Mutational analysis of a minibinder against a rubredoxin-like protein

The target was a rubredoxin-like domain-containing protein from Weeksellaceae, and the sequence used may represent one domain of it. The binding site lay on its loops, where acidic side chains mingled with aromatic, aliphatic and small polar ones. The binder was a 74-residue miniprotein. All structures and binding effects described here were computed, and none has been tested by experiment.

Target sequence: MIEYNCRVCGFNIFPDEFWEDESPTYLICPCCGCESGNDDYKIDSIKQYRDIWISKGAKWFNPKEIPEDWHLEEQLEKIPTKFR

Starting binder sequence: NNLTPAEKAFLLAVKAIFRRMRQEDYRGALRVISLVRMHDPDMPEENKKILDELEKIIEPLLIAYAKREGISLQ

The two are predicted to dock like this:
Amino acid sequence: MIEYNCRVCGFNIFPDEFWEDESPTYLICPCCGCESGNDDYKIDSIKQYRDIWISKGAKWFNPKEIPEDWHLEEQLEKIPTKFR
Amino acid sequence: NNLTPAEKAFLLAVKAIFRRMRQEDYRGALRVISLVRMHDPDMPEENKKILDELEKIIEPLLIAYAKREGISLQ
Repeated sequence: MIEYNCRVCGFNIFPDEFWEDESPTYLICPCCGCESGNDDYKIDSIKQYRDIWISKGAKWFNPKEIPEDWHLEEQLEKIPTKFR
Repeated sequence: NNLTPAEKAFLLAVKAIFRRMRQEDYRGALRVISLVRMHDPDMPEENKKILDELEKIIEPLLIAYAKREGISLQ
């Protein structure tokens, strides 16, 4: 199973991949800065990273990559259910 | 595809290490090596040697990059 959505923030990195068949790619999410295989291996770690990221204002790791009309709550809807 | 899960995980890690090197993110490349060792401390000796060799290549690149860019390596 290929995971295109960041487990933390829901950012879709297609055609790149955050996870392949339960193996991390170690790619860094340009939105929340989560590193596949570092910060997102356990549900408790995912939720903690998300809470901290949101508490700091949900700022983009790479601000130049912010899409036009970006809305946090719309993106959070894209987080896979098992990682919410 | 005849790769075991462990073989796939290692190949994805090596791909990530080279990606970080292409980006001149040598510290990030070394971090991936550290994560791979943590996730599979009992990996085959051949794979351990590959990581050791990559570390030997990356460490001087990090030092040279930091010196060129005026970055502290603390």

The site comprised target residues E20, D21, S23 to I28, E35, G37, N38 and Y41, and the binder faced it with its first two helices. Each variant was compared with the baseline, meaning the best design up to that point.

The first variant carried L35Q, in helix 2, where the leucine had packed against Y26 and N38 of the target. It came out far behind in the prediction. The glutamine hydrogen-bonded to N38 but gave up Y26, and binder H39 lost its hydrogen bond to the backbone of target G37. The new polar contact was apparently poor compensation for a nonpolar surface against the tyrosine ring.

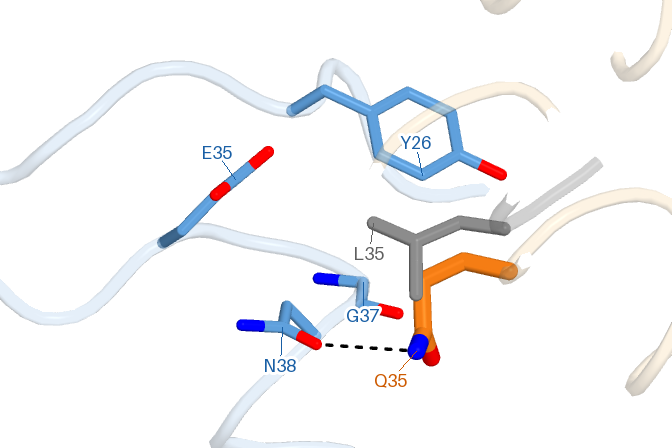
L35Q beside target Y26, E35, G37 and N38, with the old side chain gray, the new one orange and target residues blue, as in all close-ups. These views use one predicted model apiece and draw its polar contacts as dashes; some don't hold up in repeat predictions, and the text doesn't count them.

R27Q replaced a helix 2 arginine that had no persistent contact with the target. This variant was predicted to bind more tightly and became the baseline. The glutamine made no lasting contact either, so the interface offered no explanation for the gain.

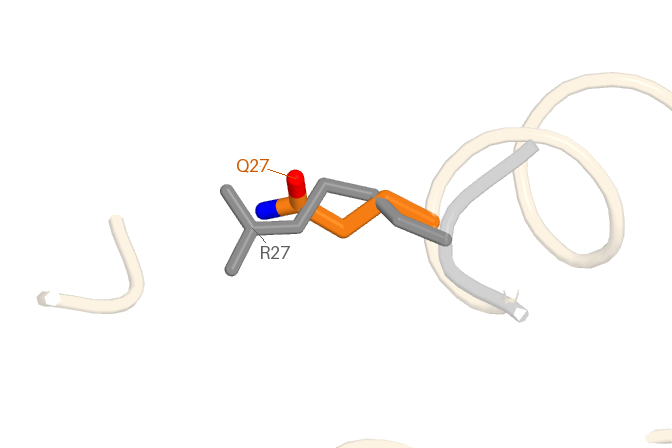
R27Q, with no target residue near enough to be drawn.

In helix 1, L12N exchanged a leucine that rested against target E20 and S23. Much weaker binding was predicted. The asparagine touched T25 instead of either former partner, suggesting that a shorter, polar side chain could not fill the leucine's place.

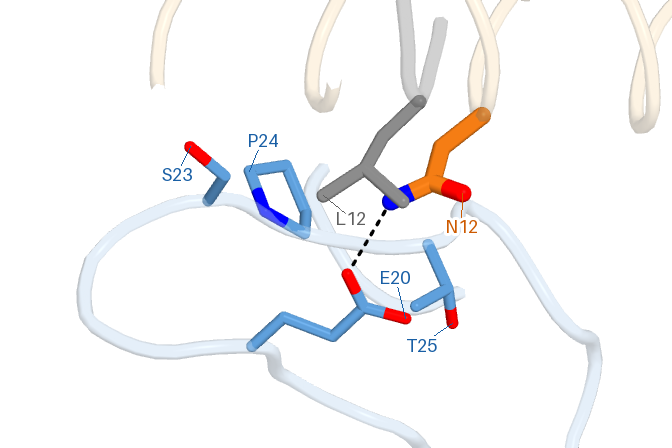
L12N with target E20, S23, P24 and T25.

R20Y altered a helix 1 arginine with three roles: a hydrogen bond to the backbone of target Y26, packing against I28 and a salt bridge with E35. The variant came out ahead in the prediction and was carried forward with R27Q. Tyrosine kept the first two interactions and replaced the salt bridge with a hydrogen bond to E35. Binder R31 gained packing against that glutamate, while binder V36 lost its packing on Y26. A rigid ring with a polar tip may have suited this spot because it could meet the isoleucine and the carboxylate at once.

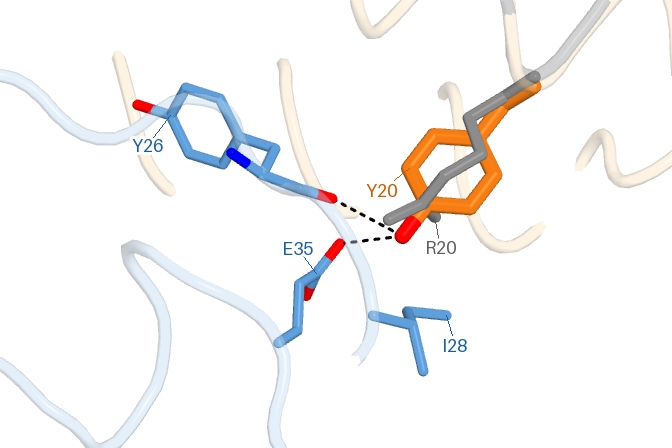
R20Y with target Y26, I28 and E35.

The helix 1 lysine changed by K8L lay against target E20 and formed salt bridges with both E20 and D21. Predicted binding was essentially unchanged, and the baseline was retained. Leucine packed against E20, D21 and S23, so added surface contact may have offset the lost charge pairs, which often contribute little when exposed to water.

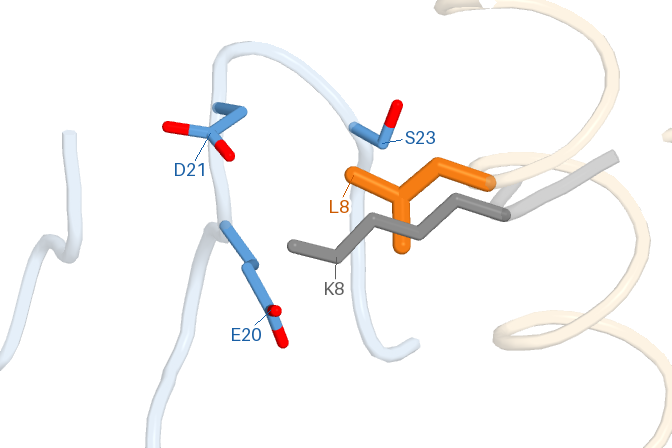
K8L with target E20, D21 and S23.

L35N placed a small amide at the helix 2 position that packed against target Y26 and N38. It fell far behind the baseline in the prediction. The complex could not be modeled with confidence, but the result agreed with L35Q in suggesting that a polar group was a poor neighbor for the tyrosine ring.

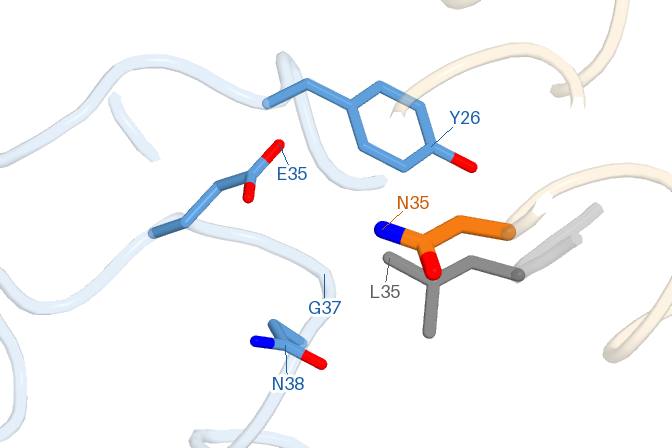
L35N with target Y26, E35, G37 and N38.

L35F substituted an aromatic ring for the same leucine, again next to target Y26 and N38. The variant was predicted to bind far more weakly. Its placement on the target was also uncertain. Taken together, the three mutations implied that hydrophobicity alone was insufficient and that the size and shape of leucine mattered.

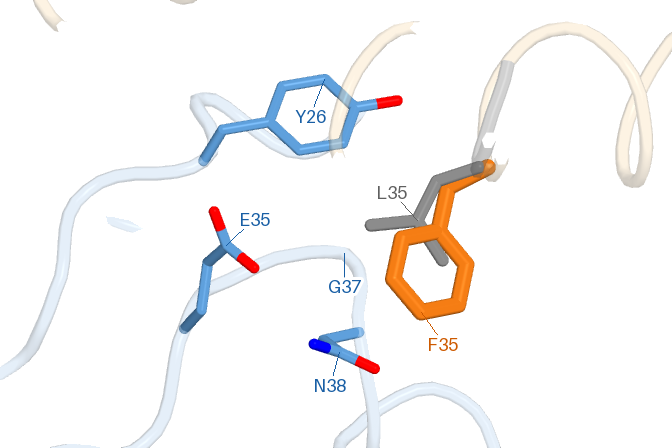
L35F laid onto the earlier design's pose, with target Y26, E35, G37 and N38.

R31K changed the helix 2 arginine that both packed against target E35 and formed a salt bridge with it. The prediction put this variant about level with the baseline, and it was not adopted. Lysine preserved the salt bridge, although the packing disappeared, as did the hydrogen bond from binder Y20 to E35. Either basic residue seemed adequate opposite this glutamate.

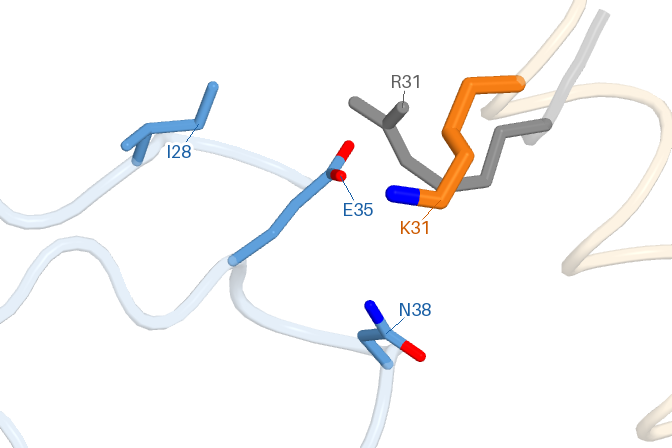
R31K with target I28, E35 and N38.

R19N shortened a helix 1 side chain that hydrogen-bonded to the backbone of target T25 and Y26 and lay against L27. The model predicted weaker binding. Asparagine held no stable contact with the target, probably because it could hydrogen-bond only over a much shorter reach.

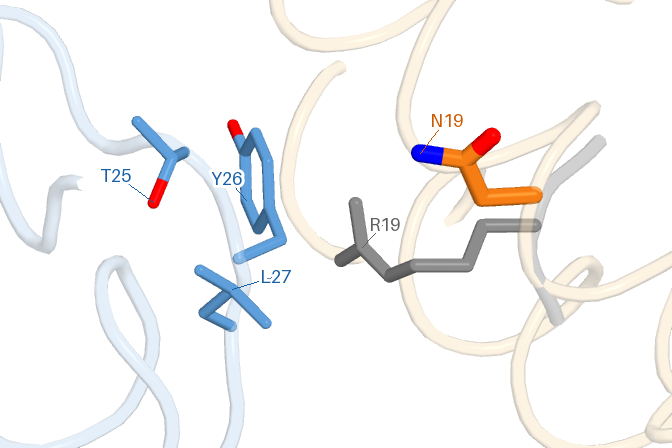
R19N with target T25, Y26 and L27.

In helix 2, H39V replaced a histidine that packed against target Y41 in the baseline. This variant came out well behind in the prediction. No reliable binding arrangement emerged, leaving the cause uncertain. Valine lacked both the flat ring that could lie against a tyrosine and the polar atoms that had reached the G37 backbone in the starting design.

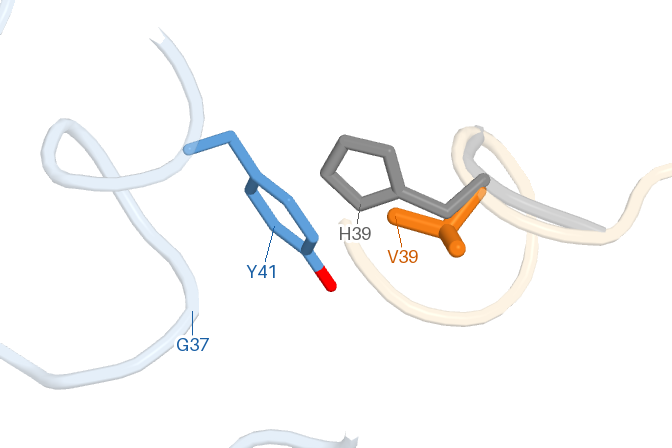
H39V laid onto the earlier design's pose, with target G37 and Y41.

R19F put a phenyl ring in place of the arginine that bound the backbone of target T25 and Y26 and packed on L27. Predicted binding weakened sharply. The model did not settle on a trustworthy complex. Although phenylalanine might in principle pack against a leucine, its side chain could donate no hydrogen bonds to the loop.

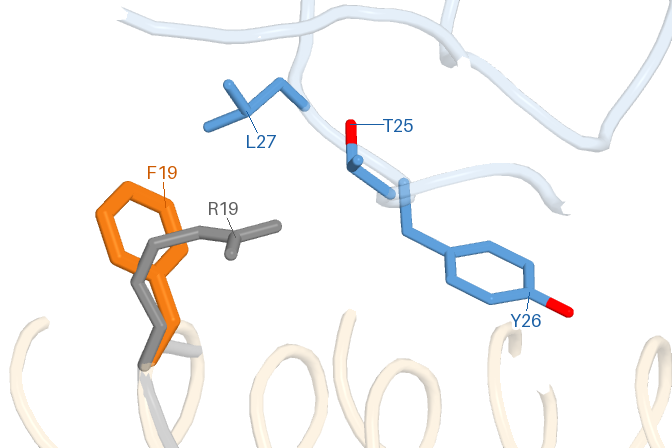
R19F laid onto the earlier design's pose, with target T25, Y26 and L27.

A9V enlarged a helix 1 alanine that only grazed target S23. The variant was predicted to bind much more weakly, and its position on the target was poorly defined. The slight original contact did not account for so large an effect, though a branched side chain may have crowded the loop or disturbed the helix.

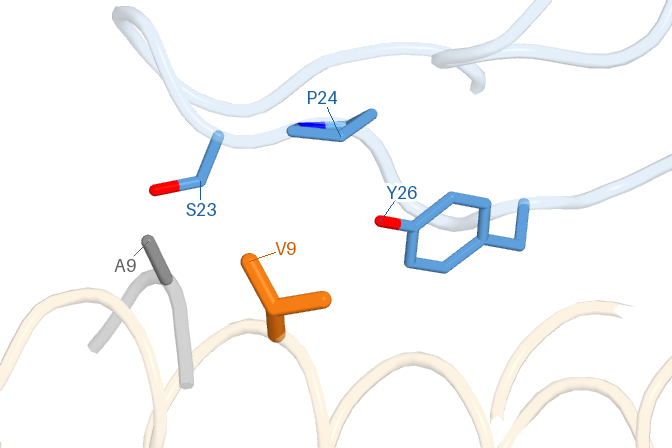
A9V with target S23, P24 and Y26.

L12F introduced a larger side chain where the helix 1 leucine packed against target S23 in the baseline. In the prediction it came out far behind. The phenylalanine touched E20, S23 and T25, so a wider set of contacts did not mean a better fit. Both this ring and the earlier asparagine reached T25 and fared badly, suggesting that leucine matched the local shape more closely.

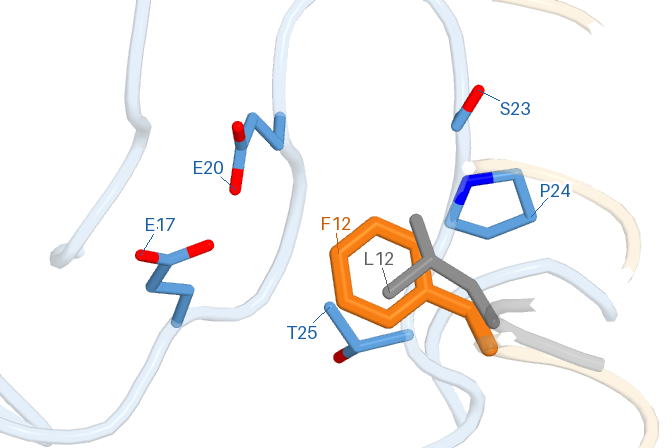
L12F with target E17, E20, S23, P24 and T25.

Y20H exchanged the helix 1 tyrosine, which hydrogen-bonded to target E35 and the Y26 backbone and packed against I28. The predicted result was much weaker binding. Histidine merely brushed all three partners. Arginine and tyrosine had each spanned them, so the position appeared to need length, which a smaller polar ring could not supply.

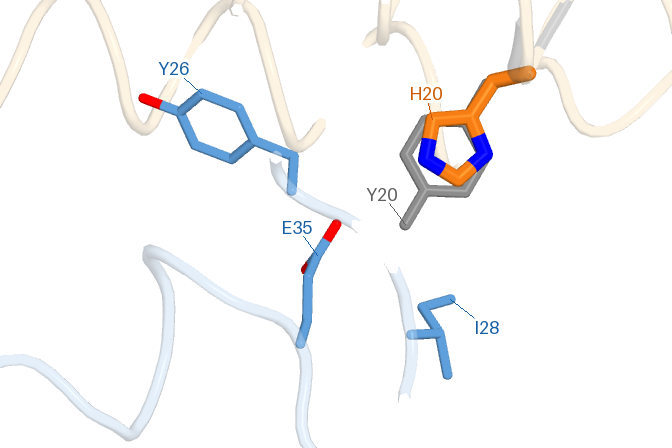
Y20H with target Y26, I28 and E35.

K8E reversed the charge of the helix 1 lysine paired with target E20 and D21. The variant trailed far behind in the prediction. The glutamate lay close to the like-charged D21. Since neutral leucine had been tolerated, repulsion was a likelier cause than the loss of the salt bridges alone.

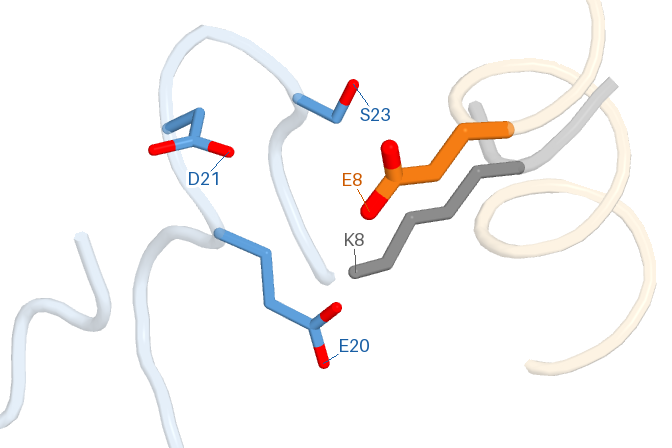
K8E with target E20, D21 and S23.

R19H placed an imidazole at the helix 1 position that engaged the backbone of target T25 and Y26 and the side chain of L27. It was predicted to bind far more weakly, and no dependable pose was found. With asparagine, phenylalanine and histidine all behind, arginine's combination of long reach and several hydrogen-bond donors seemed to be what this loop required.

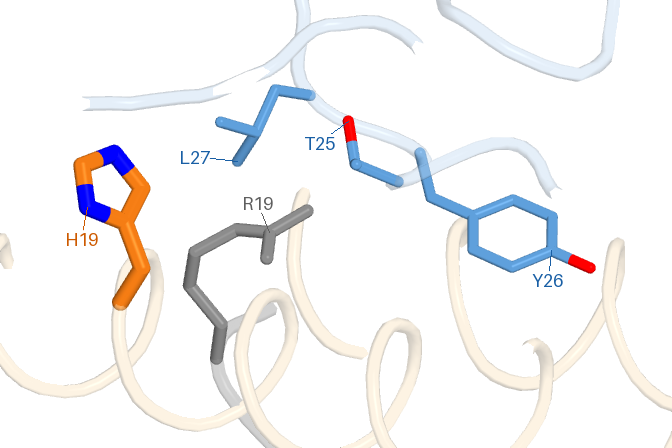
R19H with target T25, Y26 and L27.

K8R kept the positive charge of the lysine that bridged to target E20 and D21. The prediction showed no appreciable difference, so lysine stayed. Arginine made only glancing contact with E20, and binder L12 no longer packed against S23. As with K8L, the salt bridges appeared dispensable provided that no negative charge took their place.

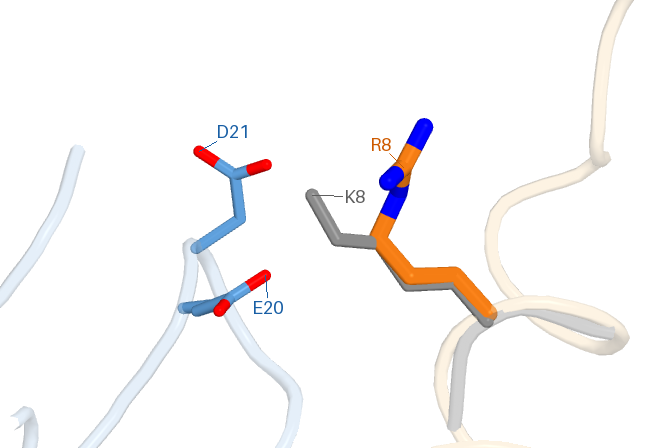
K8R with target E20 and D21.

V36A trimmed a helix 2 valine that by then made only marginal contact with target Y26. The variant came out ahead in the prediction and became the baseline. Alanine touched Y26 just as lightly, while binder M38 gained packing against target Y41 and binder Y20 lost its hydrogen bond to the Y26 backbone. The benefit may have been indirect, arising from a small repositioning of the helix or from alanine's greater preference for helical structure.

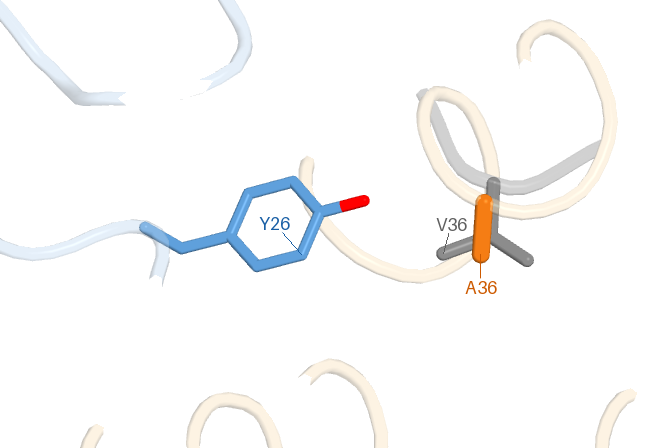
V36A with target Y26.

The best design overall was therefore R20Y/R27Q/V36A. It was predicted to bind far more tightly than the starting design, and its interface was modeled with confidence.

Final binder sequence: NNLTPAEKAFLLAVKAIFRYMRQEDYQGALRVISLARMHDPDMPEENKKILDELEKIIEPLLIAYAKREGISLQ

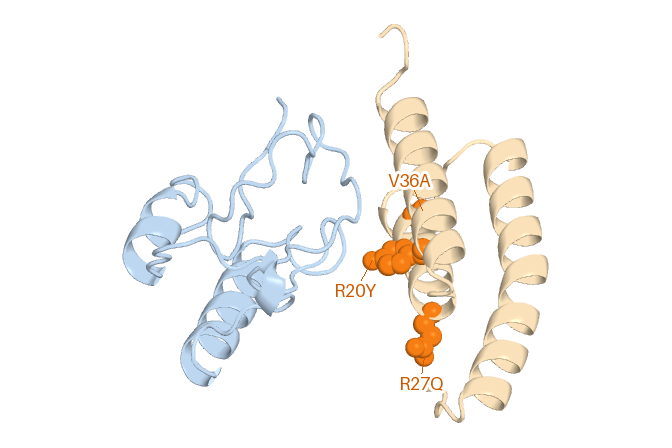
The final complex, with the target pale blue, the binder pale orange and the side chains that differ from the start shown as orange spheres.

Overall, the predictions favored a close nonpolar fit around target Y26, provided by binder A16, V32 and L35, with a second leucine at binder position 12 against target E20 and S23. Neither leucine tolerated the amide or aromatic replacements tried. Binder position 19 was best served by arginine, which reached the backbone of T25 and Y26, and position 20 by tyrosine, which spanned target I28 and E35. Either arginine or lysine at position 31 supplied a charge partner for E35. Binder H39 met target G37 and Y41, with M38 adding packing against the latter.

The models also favored alanine over valine at binder positions 9 and 36 and, for reasons the contacts did not reveal, glutamine over arginine at 27. Position 8 accepted lysine, arginine or leucine. The changes to avoid, according to the predictions, were an acidic residue there facing target E20 and D21, shorter side chains at positions 19 and 20, valine in place of H39, and added bulk at positions 9, 12 and 35.